# Minibinder edits against the S1 motif domain of exoribonuclease 2

The target is the S1 motif domain of exoribonuclease 2 from *Xenorhabdus bovienii*.

Target sequence: DKTFSAEIVDITRGGLRIRLVDNGAIAFVPGSFLHAVRDELQCSQETGSVLIKGEAVHRLNDIINVRIEEVRMETRNIVARPV

Starting binder sequence: MSIREKAEAFLNRYPKSRYGEALSDAVDFAAESVAGELFDEEIGPETSKRLGTEFVITIAELANERLQ

Computed backbone of the complex, before any changes:
């Protein structure tokens, strides 16, 4: 249940790559955890922004708070969820 | 040995400057070891996923504590 501060270090079409600020760990935030309606979500690597209904809600290097949701053993990813 | 004790032993193998690398390695270790070295044998994939996740979360928390 611990919350971690994380920096957005990459924005991809599938979601966010983040780095936990205090320890350096790399994790992933799936786009589905950012917004429920897929057609309204745009993760733009070109602009370094996440847009919801055309409004920028996150930018590259933003600090967000997350919880670790799970470790996906198949892809060897730490999966995190914004809180 | 508890999850916390295992996490402490794992993290002790890294200097503080490489704790990010330690977390990446912990994920790999959990994925490769599933049940055997971290936990008792004969646990199902769901229990193994939960314990592996707990191991990684514990290391992340310990790393933060040590780096303060």
């Amino acid at each position: 249940d611990k919350t971690f501060s994380a920096e957005i270090v990459d924005i991809t079409r599938g979601g966010l790559r983040i780095r936990l600020v205090d320890n350096g760990a790399i994790a992933f935030v799936p786009g589905s955890f950012l917004h429920a309606v897929r057609d309204e979500l745009q993760c733009s690597q070109e602009t370094g922004s996440v847009l919801i209904k055309g409004e920028a809600v996150h930018r590259l290097n933003d600090i967000i708070n997350v919880r670790i949701e799970e470790v996906r053993m198949e892809t060897r990813n730490i999966v995190a969820r914004p809180v | 040995m508890s999850i916390r004790e295992k996490a402490e032993a794992f993290l002790n193998r890294y200097p503080k400057s490489r704790y990010g690398e330690a977390l990446s390695d912990a994920v790999d270790f959990a994925a490769e070891s599933v049940a055997g070295e971290l936990f008792d044998e004969e646990i199902g994939p769901e229990t193994s996923k939960r314990l592996g996740t707990e191991f990684v979360i514990t290391i992340a928390e310990l790393a933060n504590e040590r780096l303060q």

All structures and binding outcomes here are computational predictions, and none has been measured.

## 1. Ala30Lys and Leu67Asn

In the starting design, the initial reference, Ala30 on helix 2 rests against target Met73, and Leu67 on helix 3 against target Asn23. The variant's predicted engagement with the target fades. Asn67 hydrogen-bonds to the backbone of target Asp22, but Lys30 finds no stable partner and binder Glu32 loses its salt bridge to target Arg76. The lost contacts may outweigh the new bond.

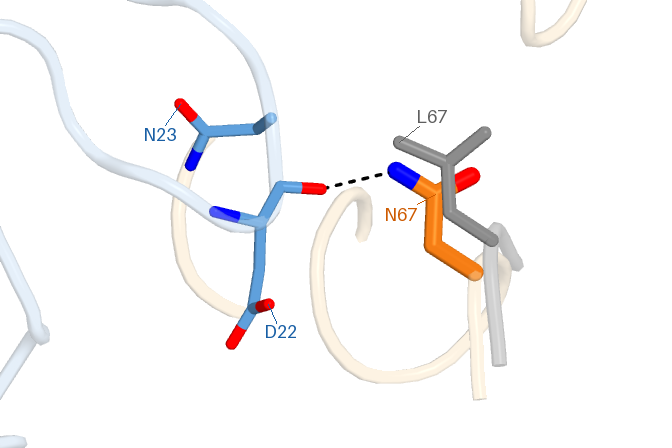
Leu67Asn near target Asp22 and Asn23, with the old side chain gray, the new one orange and target residues blue. These views use one predicted model apiece and draw its polar contacts as dashes; the description keeps to bonds found in a majority of the models.

## 2. Leu23Met and Ala60Lys

Binder Leu23 contacts target Ala25, while Ala60 meets target Phe4 and hydrogen-bonds through its backbone to target Asn23. For this pair, predicted binding is much lower. No reliable bound arrangement emerges. Burying lysine's charge beside Phe4 is a plausible cause, although the methionine may contribute.

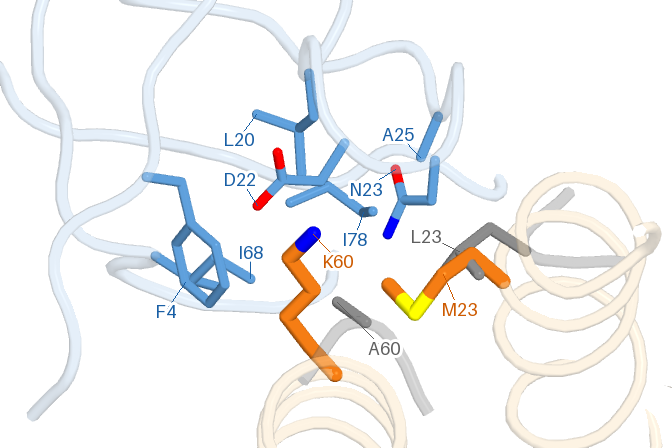
Ala60Lys and Leu23Met among target Phe4, Leu20, Asn23, Ala25 and Ile68.

## 3. Gly52Trp and Ile57Tyr

On helix 3, Gly52 grazes target Met73 and Ile57 lies against target Ile68. In this model, the edits appear to leave the binder far worse at binding the target. Its placement becomes uncertain. Either large aromatic ring could crowd the interface and keep the helix from seating.

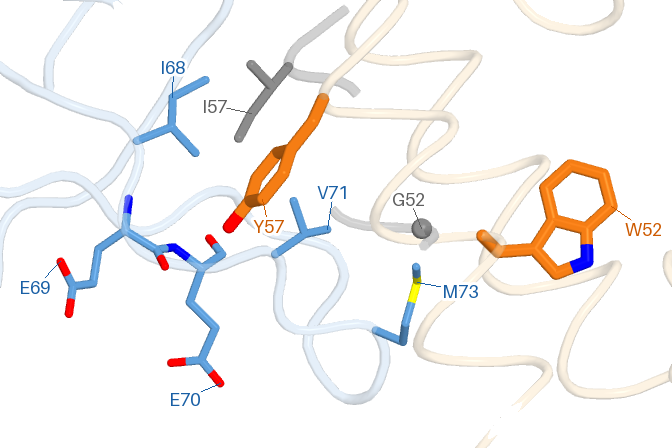
Ile57Tyr and Gly52Trp beside target Ile68, Glu70, Val71 and Met73.

## 4. Val27Ile and Val56Ile

Binder Val27 contacts target Arg76 and Ile78, and Val56 contacts target Val71 and Ile78. Predicted affinity after these edits is sharply reduced, and the complex cannot be modelled with confidence. Each edit adds only one carbon, which suggests that at least one site around Ile78 has little spare room.

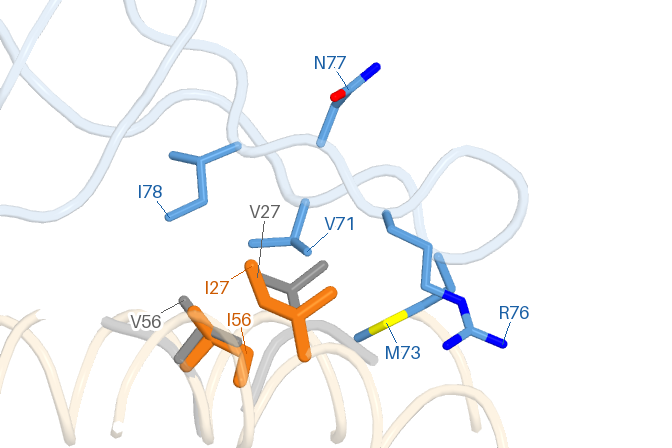
Val27Ile and Val56Ile around target Val71, Arg76 and Ile78.

## 5. Thr53Lys and Ala63Ser

Binder Thr53 sits against target Glu70 and hydrogen-bonds to the backbone of target Val71, while Ala63 brushes target Asn23. Modelled binding under these edits is impaired. Lys53 contacts Glu70 and Val71 and bonds to the backbone of target Glu69. Ser63 bonds to Asn23, but binder Ala60 and Asn64 lose their own bonds to it. The new hydrogen bonds seem to be a poor exchange for the old ones.

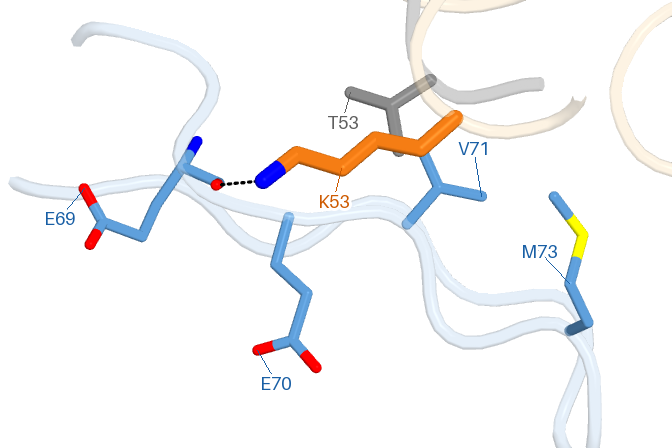
Thr53Lys alongside target Glu69, Glu70 and Val71.

## 6. Asn64Ala

Binder Asn64 touches target Phe4 and donates or accepts a hydrogen bond at target Asn23. Swapping in alanine is expected to leave a weaker binder. Ala64 gives up both interactions and contacts target Asp22 instead. This single edit suggests that the position benefits from a polar side chain able to reach Phe4 and Asn23.

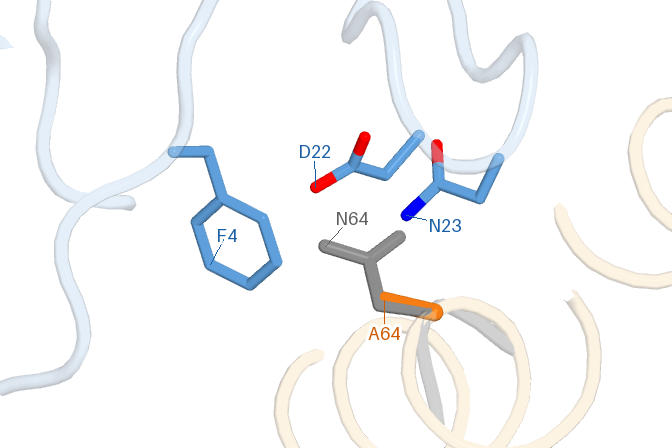
Asn64Ala near target Phe4, Asp22 and Asn23.

## 7. Ala60Leu

Binder Ala60 offers only a methyl group to target Phe4, along with its backbone bond to target Asn23. The variant's predicted engagement intensifies, and it becomes the reference. Leu60 reaches both Phe4 and target Ile68, probably filling a hydrophobic hollow that alanine leaves open. The gain comes despite the loss of the backbone bond and of binder Thr53's contacts with target Glu70 and Val71.

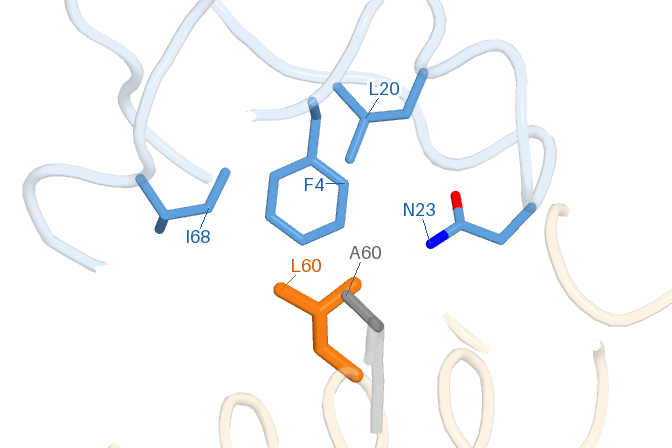
Ala60Leu among target Phe4, Leu20, Asn23 and Ile68.

## 8. Lys49Glu and Leu60Ile

In the new reference, Lys49 forms a salt bridge with target Glu74, and Leu60 nestles against target Phe4 and Ile68. For these edits, computed binding is far lower, with no dependable docking. Glu49 may be repelled by the acidic target surface, and isoleucine, which branches closer to the backbone, may fit the hollow poorly. The variant does not separate these effects.

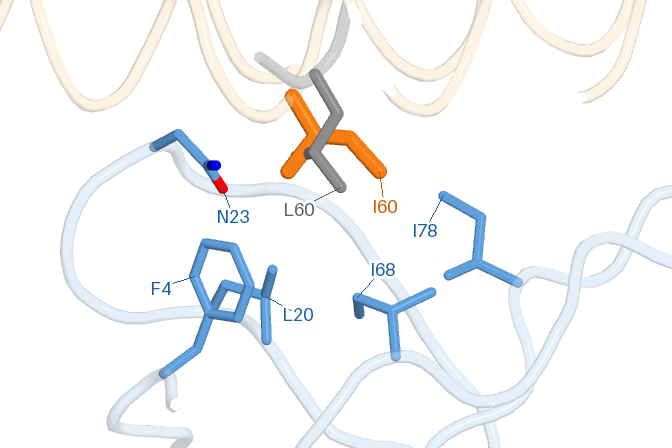
Leu60Ile facing target Phe4, Leu20, Ile68 and Ile78.

## 9. Ile57Ala

Binder Ile57 contacts target Val71 in the reference. In this model, alanine appears to leave the binder much worse at binding the target. The binder no longer settles into a credible position. Because the edit stands alone, hydrophobic bulk at 57 seems important, whether for covering the target or for supporting the binder's own fold.

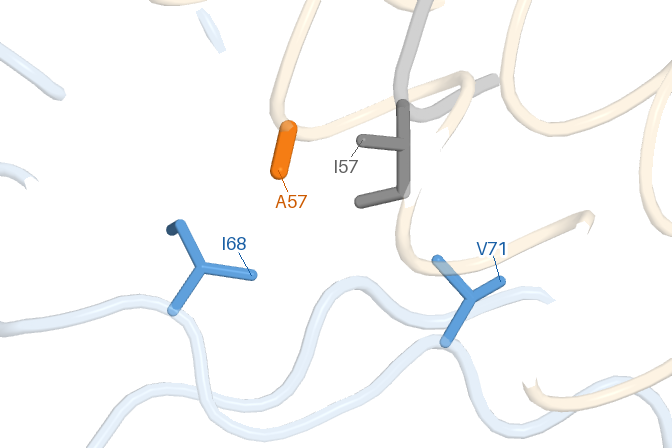
Ile57Ala next to target Ile68 and Val71.

## 10. Val34Thr and Leu67Glu

Binder Val34 lies in a loop with no lasting target contact, and Leu67 leans on target Asn23. Predicted affinity after the edits is reduced. Thr34 also stays clear of the target, while Glu67 touches target Asp22 and Asn23. An acid beside Asp22 may be unfavorable, but both variants that replace Leu67 fare worse, so losing its nonpolar surface could be the common cause. Neither isolates that edit.

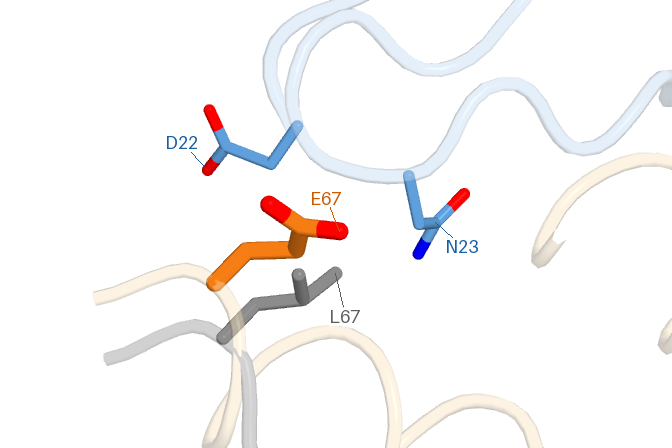
Leu67Glu beside target Asp22 and Asn23.

## 11. Gly20Ala and Asn64Asp

Binder Gly20 makes a backbone-to-backbone hydrogen bond with target Asn23, and Asn64 now contacts target Lys2 and Phe4. Modelled binding under these edits is improved, and both pass into the reference. Ala20 only skims Asn23 and target Gly24. Asp64 forms a salt bridge with Lys2 and a hydrogen bond with Asn23, and binder Thr53 regains its contacts. The new polar interactions plausibly offset the nearby like charge of target Asp22, though either edit could account for the gain.

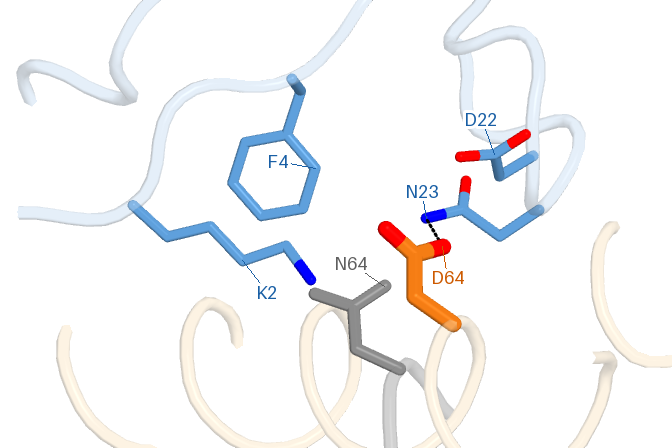
Asn64Asp among target Lys2, Phe4, Asp22 and Asn23.

## 12. Val56Leu and Ala63Ser

Binder Val56 sits against target Val71 and Ile78, and Ala63 lies at the edge of target Asn23. Swapping in leucine and serine is predicted to leave a far weaker binder. Both keep the same neighbors, but binder Asp64 loses its salt bridge to target Lys2, and contacts with target Glu70 and Arg76 also drop away. A larger residue at 56 may displace the helix, consistent with variant 4. However, Ser63 also appears in the poorer variant 5 and may share responsibility.

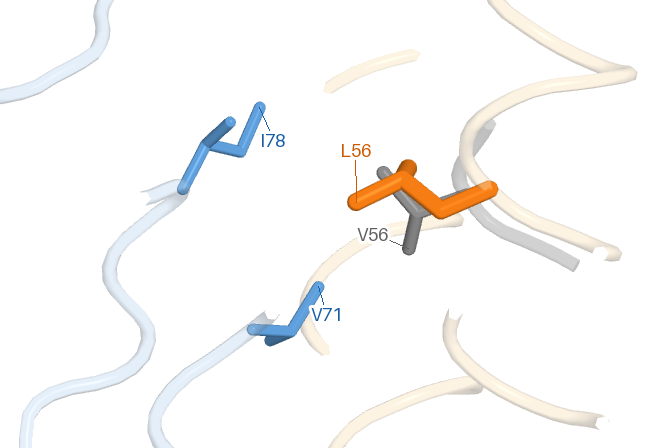
Val56Leu against target Val71 and Ile78.

## 13. Lys49Gly and Ile57Val

Binder Lys49 now makes only glancing contact with target Glu70, Val71 and Met73, while Ile57 rests on target Ile68. The variant's predicted engagement remains about steady, and the reference is retained. Gly49 just reaches Met73, and Val57 keeps the Ile68 contact. Valine apparently supplies the bulk that alanine lacks, and the lysine seems dispensable in this setting.

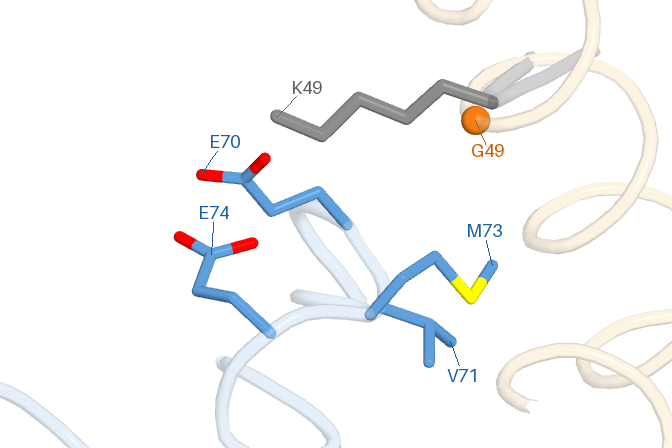
Lys49Gly near target Glu70, Val71, Met73 and Glu74.

## 14. Ala20Glu and Ala30Val

Both alanines touch the target lightly, Ala20 at Asn23 and Gly24, and Ala30 at Met73. For these edits, computed binding is higher, and the variant becomes the reference. Glu20 settles against Gly24 and Val30 against Met73. Firmer contact at either site could explain the gain, and a compact nonpolar valine plausibly suits methionine better than the lysine of variant 1.

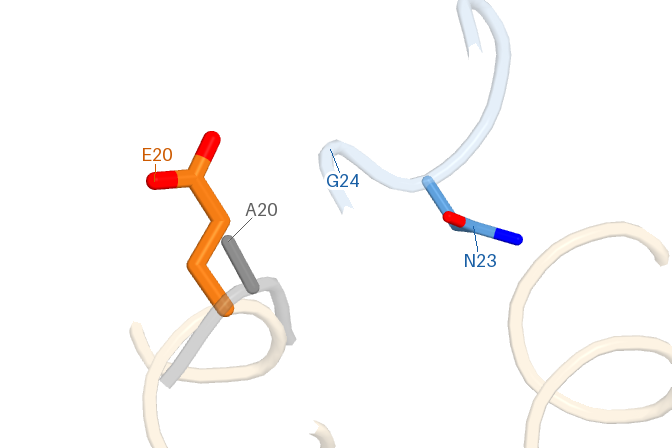
Ala20Glu beside target Asn23 and Gly24.

## 15. Ser17Glu and Ser48Arg

Binder Ser17 sits in a loop without a persistent target contact, and Ser48 on helix 3 grazes target Met73. In this model, the edits appear to leave the binder better at binding the target, and both are carried forward. Glu17 still has no steady partner, and Arg48 remains marginal to Met73. The contacts do not explain the improvement.

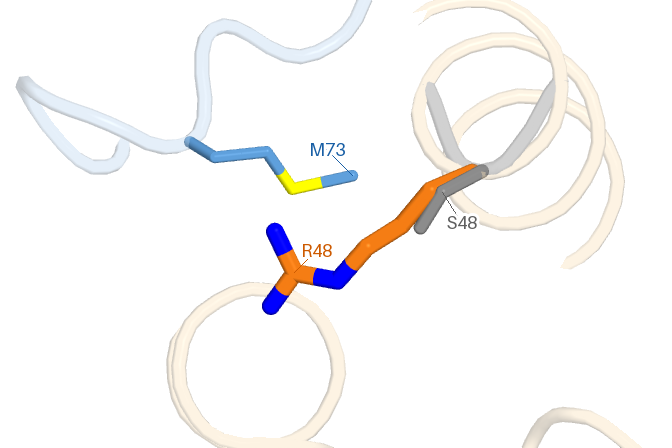
Ser48Arg near target Met73.

## 16. Leu23Phe and Glu61Asp

Binder Leu23 lies over target Asn23 and Ala25, and Glu61 contacts target Lys2. Predicted affinity after these edits is essentially unchanged, so the reference stays. Phe23 covers the same residues, and Asp61 adds a salt bridge to Lys2. That bridge may add little because binder Asp64 already pairs with the lysine.

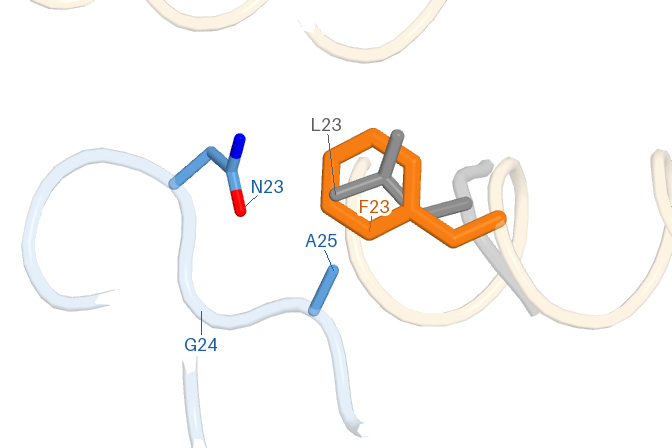
Leu23Phe over target Asn23, Gly24 and Ala25.

## The final design

Variant 15 is the best overall, with a confidently modelled interface and predicted binding far better than the start. It carries Ser17Glu, Gly20Glu, Ala30Val, Ser48Arg, Ala60Leu and Asn64Asp. In its model, Glu20 also forms a salt bridge with target Arg19, and Leu60 also reaches target Leu20.

Final sequence: MSIREKAEAFLNRYPKERYEEALSDAVDFVAESVAGELFDEEIGPETRKRLGTEFVITILELADERLQ

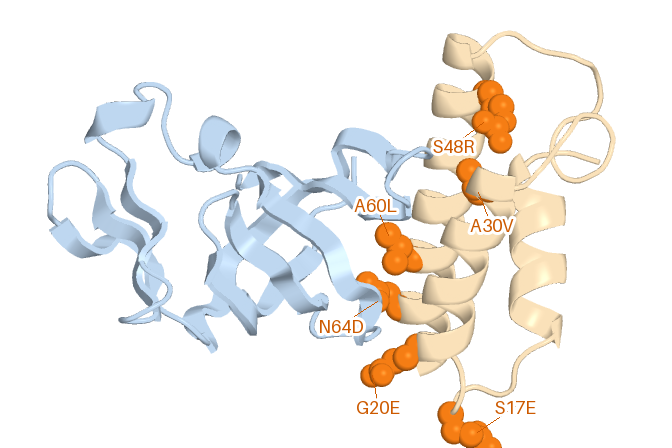
The final complex, with the target pale blue, the binder pale orange and the side chains that differ from the start as orange spheres.

## What the target wants from a binder

The predictions favor a closely fitted hydrophobic center on helices 2 and 3. The clearest preferences are leucine at binder position 60, against target Phe4, Leu20 and Ile68, and a medium branched side chain at 57, either isoleucine or valine. Valines at 27 and 56 fit around target Ile78, and valine at 30 suits target Met73, although this evidence comes from paired edits.

Around that center, the models favor acids facing the target's basic residues: binder Glu20 at Arg19, Asp64 at Lys2, and Asp28 and Glu32, neither of them edited, at Arg76. They also support keeping binder Thr53 for its bond to the backbone of target Val71, and Leu67 against target Asn23.

The changes to avoid on this evidence are alanine at binder position 57 or 64 and, less certainly, larger residues at 27 or 56, bulky aromatics at 52 or 57, lysine at 30, 53 or 60, isoleucine at 60, glutamate at 49, serine at 63 and polar residues at 67.